# A minibinder along the strand edge of GAPR-1

A tryptophan on an exposed β-strand marks this site on Golgi-associated plant pathogenesis-related protein 1 (GAPR-1). Beside the strand runs a helix bearing charged side chains, and loops surround both. The binder is a 69-residue miniprotein. All structures and effects on binding described here are inferred by computation, not observed in experiments.

Target sequence: MGKSASKQFAEEVLKVHNDYRKKHGVPPLKLCKKLNRGAQQYAEELATTRVLKHSSESANGKCGENLAWASYDQSGKDVADRWYSEIKNYSFQNPGFSSRTGHFTAMVWKNTKKMGVGKASASDGSTFVVARYDPAGNVVNPGYYEENVLPPRK

Starting binder: MVRGVFVFADGSSVDLVAESEEKIEKMLRKVFNAEVKKDKDGNFIIEDDGGDEPIVYLDKNAEFPFKNQ

A model of the two together, with the target as the first chain:
């Protein structure tokens, strides 16, 4: 298939990521076919099983992962904007991990180079979106947040 | 719309959005097959059988960038 709806969705999510990354002065991400396939497969698994859970790949540190559920079909811009909106909870004066900022910090993680995106619908019309990042962000070791989560430029 | 952030015991999270708090609650009850209660701040607490109690932080005053006309 040429450009499918899933590829167009991934490109929309990528564009919004890279617009935000530019605001933070970090290099753009590139889509990775392997990450797209994995993200799509996991989104389909979530939609079939109706489970809210991060994948074993993410739990094992093989990739970073952002997840979203909506009761409706969500656009790539909407999901990326919601993930990014966690910036309102982030303190650049006290950088570090917080469960209320993890989607934002993953999106703008300086050292992440590649991403993949998938979306799947459940039978009730709800949707799951999975984004994956390589190298994984949100590394909690000292110094990593300071180096990788830069404040936005004016 | 109502936004929530589901937080796992390890600190990782999932973004949630629905037309109402009730839709989020129904999804959580179905997904976890468990009781869903509110804490004093209005967040959902899921009483799962694994000993961890995931929390959903609800943002009742969320401003969505695309609702501004």

In the starting model, the binder's second strand pairs with the target's strand, D15 and V17 making backbone hydrogen bonds to target L67, W69 and S71. Binder L16, A18 and M27 lie against W69, the tryptophan, while D15 forms a salt bridge with R82 on the target's helix. Each candidate carries substitutions in the binder and is compared with the parent, the best design up to that point.

## The paired strand and its neighbours

The first candidate combines D15→Y and Y57→F, and it ranks far worse. In the parent, D15 sits against the target's A68, R82 and W83, and Y57, on the fifth strand, rests on target R100. The candidate has no reliable bound model. Tyrosine gives up the salt bridge to R82 and needs much more room, a plausible cause, although Y57→F is not tested separately.

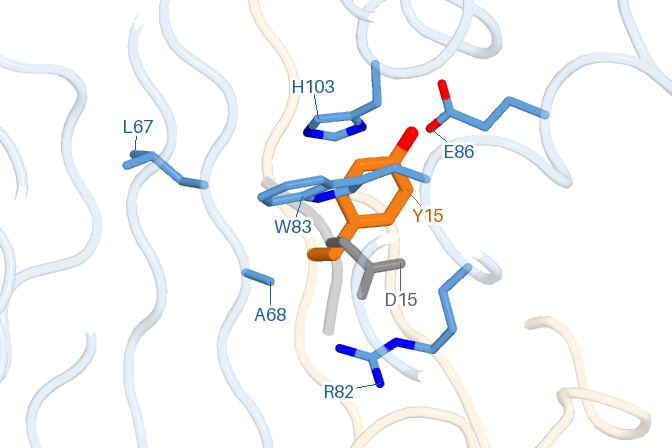
D15→Y overlaid on the parent's pose near target A68, R82 and W83, with the old side chain gray, the new one orange and target residues blue. Here and below, any dashes link polar atoms that lie close in one sampled model; only those that persist from model to model count as bonds in the text.

Together, V17→L, F32→R and F64→L are predicted to be tolerated, with no real change in rank. Leucine at 17 keeps the backbone bonds to target W69 and S71 and the packing on Y72 and R82, but leaves A70. In a binder loop, L64 meets R82 as the phenylalanine did. Target L52 loses both the helical position 32 and L16, apparently at little cost. The parent stays.

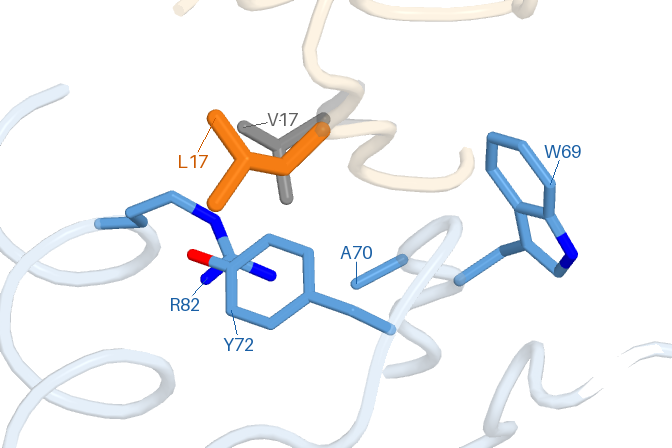
V17→L among target W69, A70, Y72 and R82.

With L16→D, E19→D and M27→R, the design ranks worse. L16 covers target L52 and W69, M27 reaches W69 from the binder's first helix, and the loop residue E19 only grazes target S71. No convincing complex emerges, perhaps because two charges now occupy a nonpolar patch where they would have to shed water.

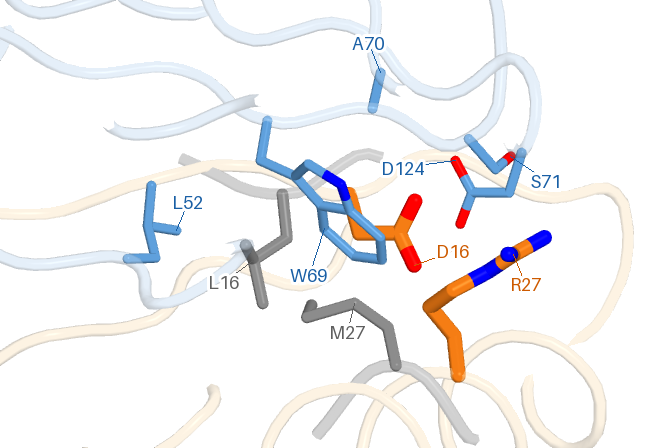
M27→R and L16→D near target L52, W69 and D124.

## The first strand and the target's loops

The pair V7→Q and F8→H is predicted to be damaging. In the parent, V7 touches target S99, and the F8 ring lies along target L52, K53 and H54. Both replacements are more polar and may cover these loops less well, but the binder's placement becomes too uncertain to tell.

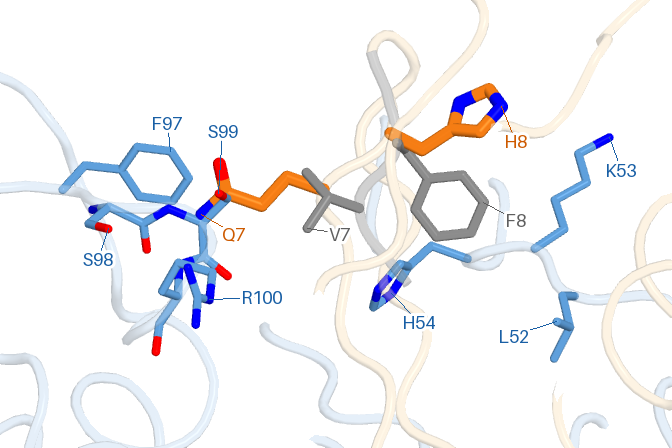
F8→H and V7→Q superimposed on the parent's pose, beside target L52, K53, H54 and S99.

A candidate with F6→R, F8→H and L16→R ranks far worse. All three original side chains gather around target L52. Exchanging them for two arginines and a histidine probably dismantles that hydrophobic cluster, and no dependable pose remains.

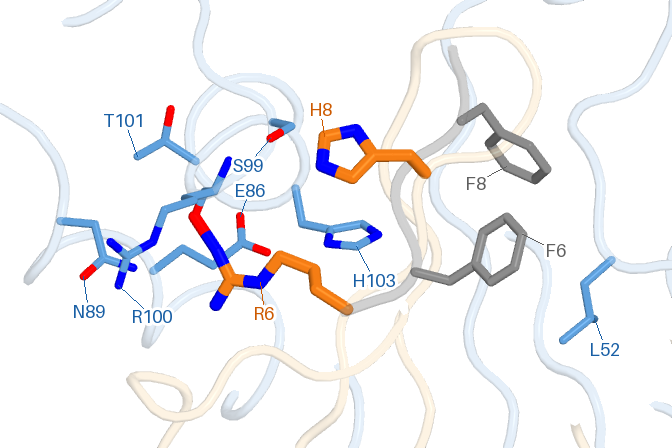
F8→H and F6→R, with target L52, E86, S99 and R100.

D15→G, E19→Q and Y57→F are jointly predicted to be very damaging. The model again fails to settle on a binding mode. Glycine removes the carboxylate that meets target R82 and makes the paired strand more flexible, which seems more consequential than altering E19's faint contact with S71. However, both candidates that change D15 so far also carry Y57→F, beside target R100, so the blame cannot be divided.

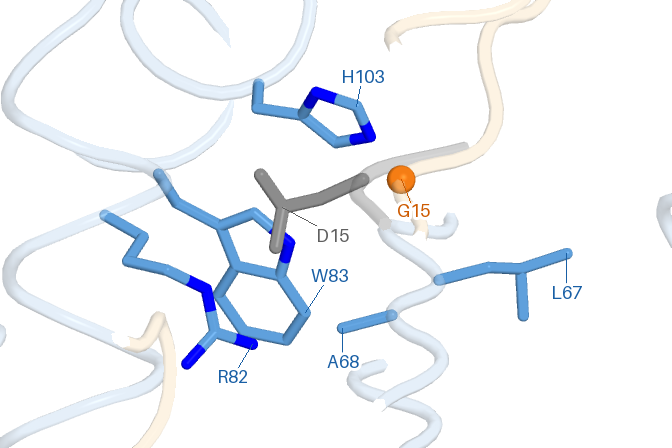
D15→G placed on the parent's pose, near target L67, A68, R82 and W83.

On its own, V5→K ranks far worse. The valine, on the first strand, merely brushes target E86 and S99, so lost contacts do not explain why the complex becomes uncertain. Lysine might seem a good partner for E86, but target R100 is also close. An unwelcome positive charge there, or a disturbance of the binder's own sheet, could be responsible.

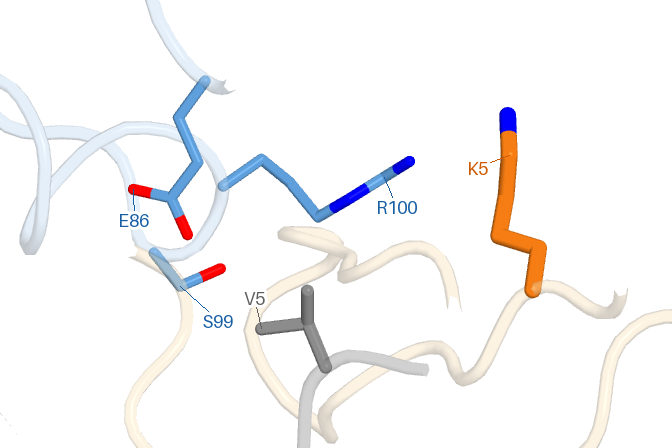
V5→K overlaid on the parent's pose beside target E86, S99 and R100.

The combination V5→Y, L28→V and F66→E is predicted to be tolerated, ranking level with the parent, and is not kept. Tyrosine rests on target E86 and R100, which suggests that lysine's difficulty is charge rather than size. Binder S13 gains packing on S99, and E19 a backbone bond to S71. Against that, L16 and the helical position 28 lose touch with target L52, the loop position 66 leaves K77 and D81, and binder R3 sits near the like charge of R82. Gains and losses may simply cancel.

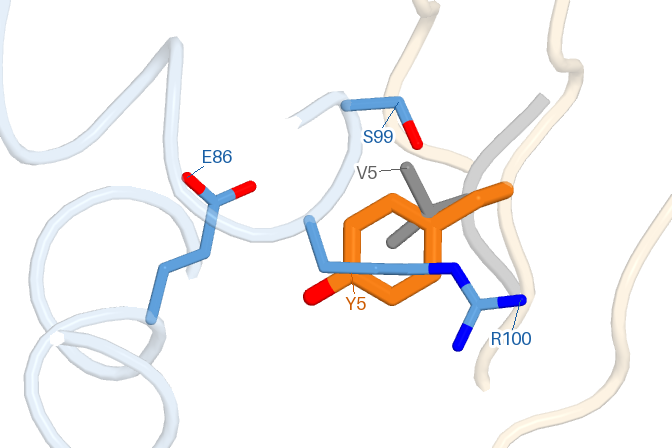
V5→Y with target E86, S99 and R100.

## Along the second strand

Introducing S12→K with L16→K is predicted to be very damaging. S12 has only a glancing contact with target H54, whereas L16 lies on L52 and W69. There is no trustworthy complex to inspect, but this is another candidate that ranks lower with a charge at 16.

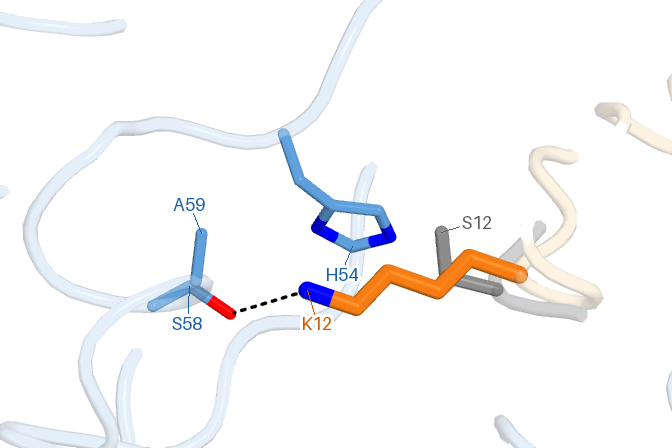
S12→K near target H54, S58 and A59.

The set S13→H, V17→F and D59→Y ranks far worse. In the parent, S13 hydrogen-bonds to target H54, H103 and the S99 backbone, V17 fits against A70, Y72 and R82, and the loop residue D59 pairs with target K88. Larger rings may crowd the strand pairing, while tyrosine forfeits the salt bridge. Without a credible pose, these possibilities stay unresolved.

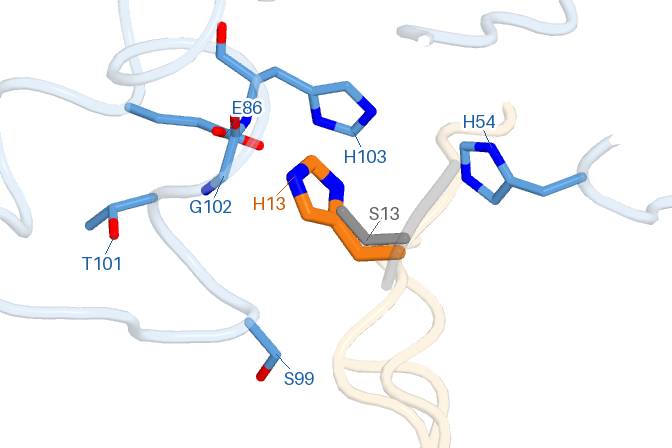
S13→H superimposed on the parent's pose, among target H54, S99 and H103.

For L16→P with Y57→F, the prediction is severely damaging. Position 16 lies between the two residues whose backbones bond to the target's strand. Proline lacks an amide hydrogen and fits poorly in a sheet, so it could distort that pairing as well as the packing on W69. The binder is not placed with any certainty, and the share due to Y57→F is again unknown.

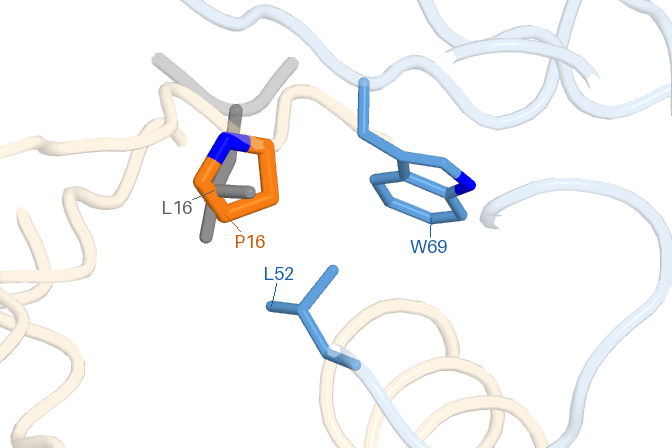
L16→P beside target L52 and W69.

The single substitution L16→V ranks far better and becomes the parent. Valine stays on target W69 but no longer reaches L52, and binder F8 also loses L52 and H54. Across the interface, binder F66 gains target R82 and S85, and N68 gains a hydrogen bond to target Y20. Valine is still nonpolar, and its β-branched shape favors a strand, so it may steady the pairing and let the binder seat a little differently.

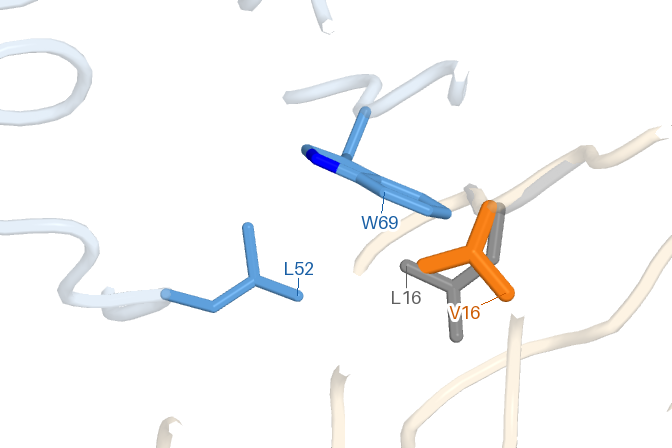
L16→V against target W69, with L52 nearby.

On this new parent, D15→S, V31→A and F66→L rank far worse, with no well-defined complex. Serine cannot replace the salt bridge to target R82, the helical V31 has only marginal contacts with R50 and L52 to lose, and leucine replaces a ring lying on D81, R82 and S85. Y57 is untouched here, which strengthens the suspicion that D15 matters without isolating it.

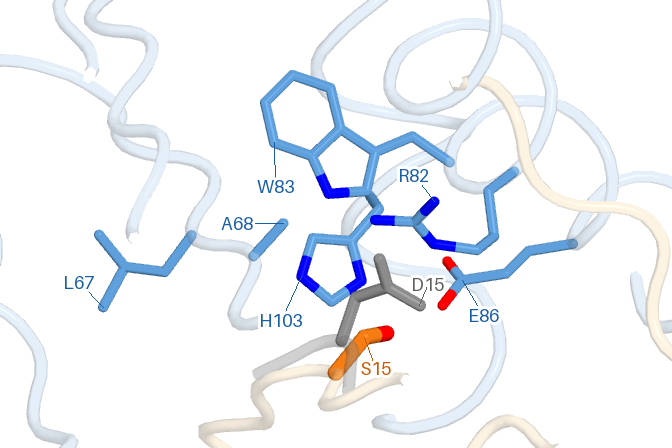
D15→S overlaid on the parent's pose near target A68, R82 and W83.

## The rim of the interface

The charge reversals E47→K and K60→E are predicted to be strongly damaging. Neither position, one on the fourth strand and one in a loop, holds a lasting contact with the target before or after. Elsewhere, binder N68 loses target Y20 and F66 loses S85, while R3 gains a bond to the R82 backbone and V31 packs on L52. The effect appears indirect, and these shifts do not clearly account for its size.

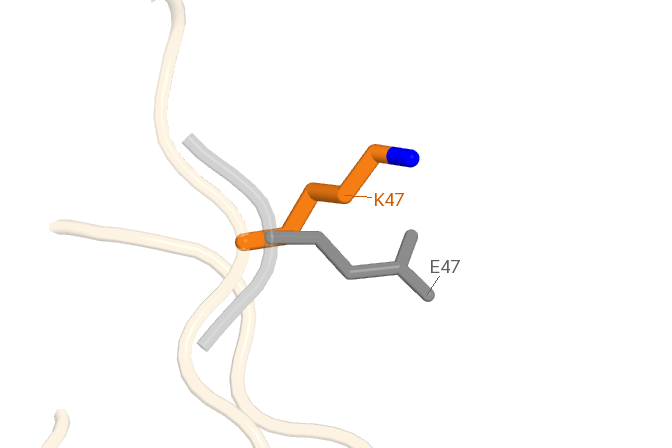
E47→K, with no target residue close enough to be drawn.

The candidate bearing V5→I, I45→V and N61→D is predicted to be advantageous, and all three are carried forward. Isoleucine keeps position 5 uncharged and β-branched, still skimming target E86 and S99. Position 45, on the fourth strand, remains out of contact. The loop residue D61 just reaches target K88, where a negative charge should be welcome. Such small contact changes leave the source of the gain unclear.

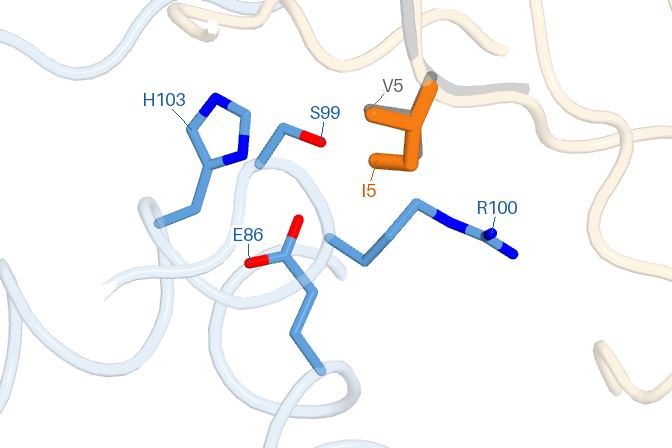
V5→I near target E86, S99, R100 and H103.

K30→E with P54→L ranks better and gives the next parent. On the binder's first helix, K30 faces the like charge of target R50. Glutamate turns that into a salt bridge, although it also lies near the negative target D124. This is the natural explanation, but replacing proline on the fifth strand, away from the target, could help the binder's fold too.

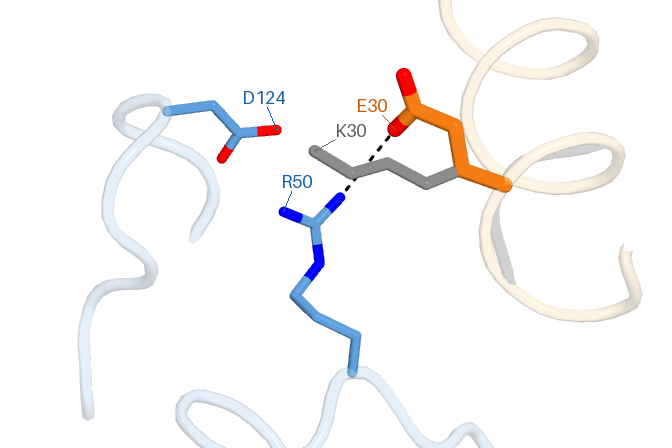
K30→E with target R50 and D124.

A18→G together with E19→N ranks far worse, and the parent is retained. Glycine loses alanine's contact with target W69 and only grazes S71. Asparagine preserves the hydrogen bonds that E19 now makes to S71, but not its packing on Y72. Further off, binder F66 leaves target D81, R82 and S85. A looser end to the paired strand may therefore shift the whole binder.

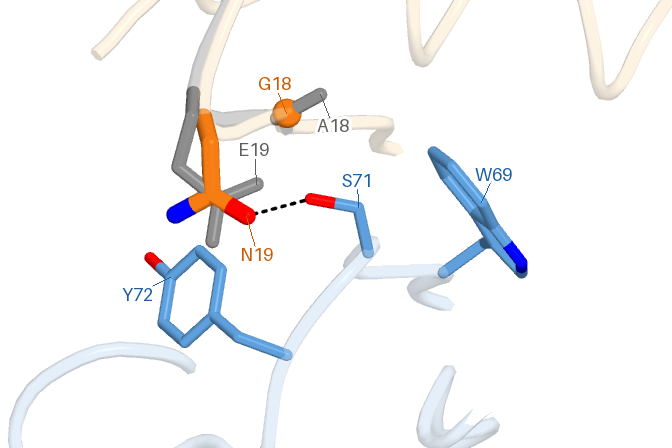
E19→N and A18→G beside target W69, S71 and Y72.

## The complex as a whole

The best design overall carries V5→I, L16→V, K30→E, I45→V, P54→L and N61→D. It ranks far better than the start, and its predicted interface is confident.

Final binder: MVRGIFVFADGSSVDVVAESEEKIEKMLREVFNAEVKKDKDGNFVIEDDGGDELIVYLDKDAEFPFKNQ

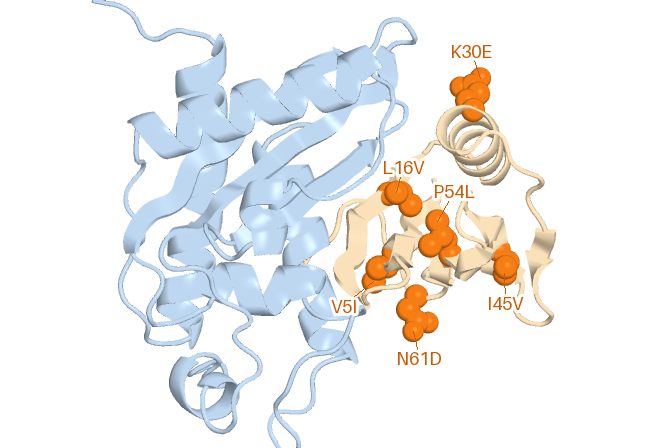
The whole final complex, with the target pale blue, the binder pale orange and side chains that differ from the start as orange spheres.

The predictions favor a regular binder strand whose backbone at 15 and 17 pairs with target L67, W69 and S71. Position 15 appears to want aspartate for target R82. Position 16 wants a compact nonpolar side chain on W69, and valine there is the only gain traced to a single substitution. Valine or leucine serves at 17, while A18 and M27 complete the cover of W69.

Around this core, the favored designs keep phenylalanines at 6 and 8 against target L52, a small serine at 13 near H54, and an uncharged residue at 5. Acidic side chains at 30 and 59 meet target R50 and K88, and binder F66 and N68 lie along the target's helix. The predictions argue against lysine at 5 and, less directly because these changes come in groups, against charge or proline at 16, glycine in the paired strand, polar replacements around L52, and bulky rings at 13, 15 and 17. Even charge reversals outside the contact surface call for caution.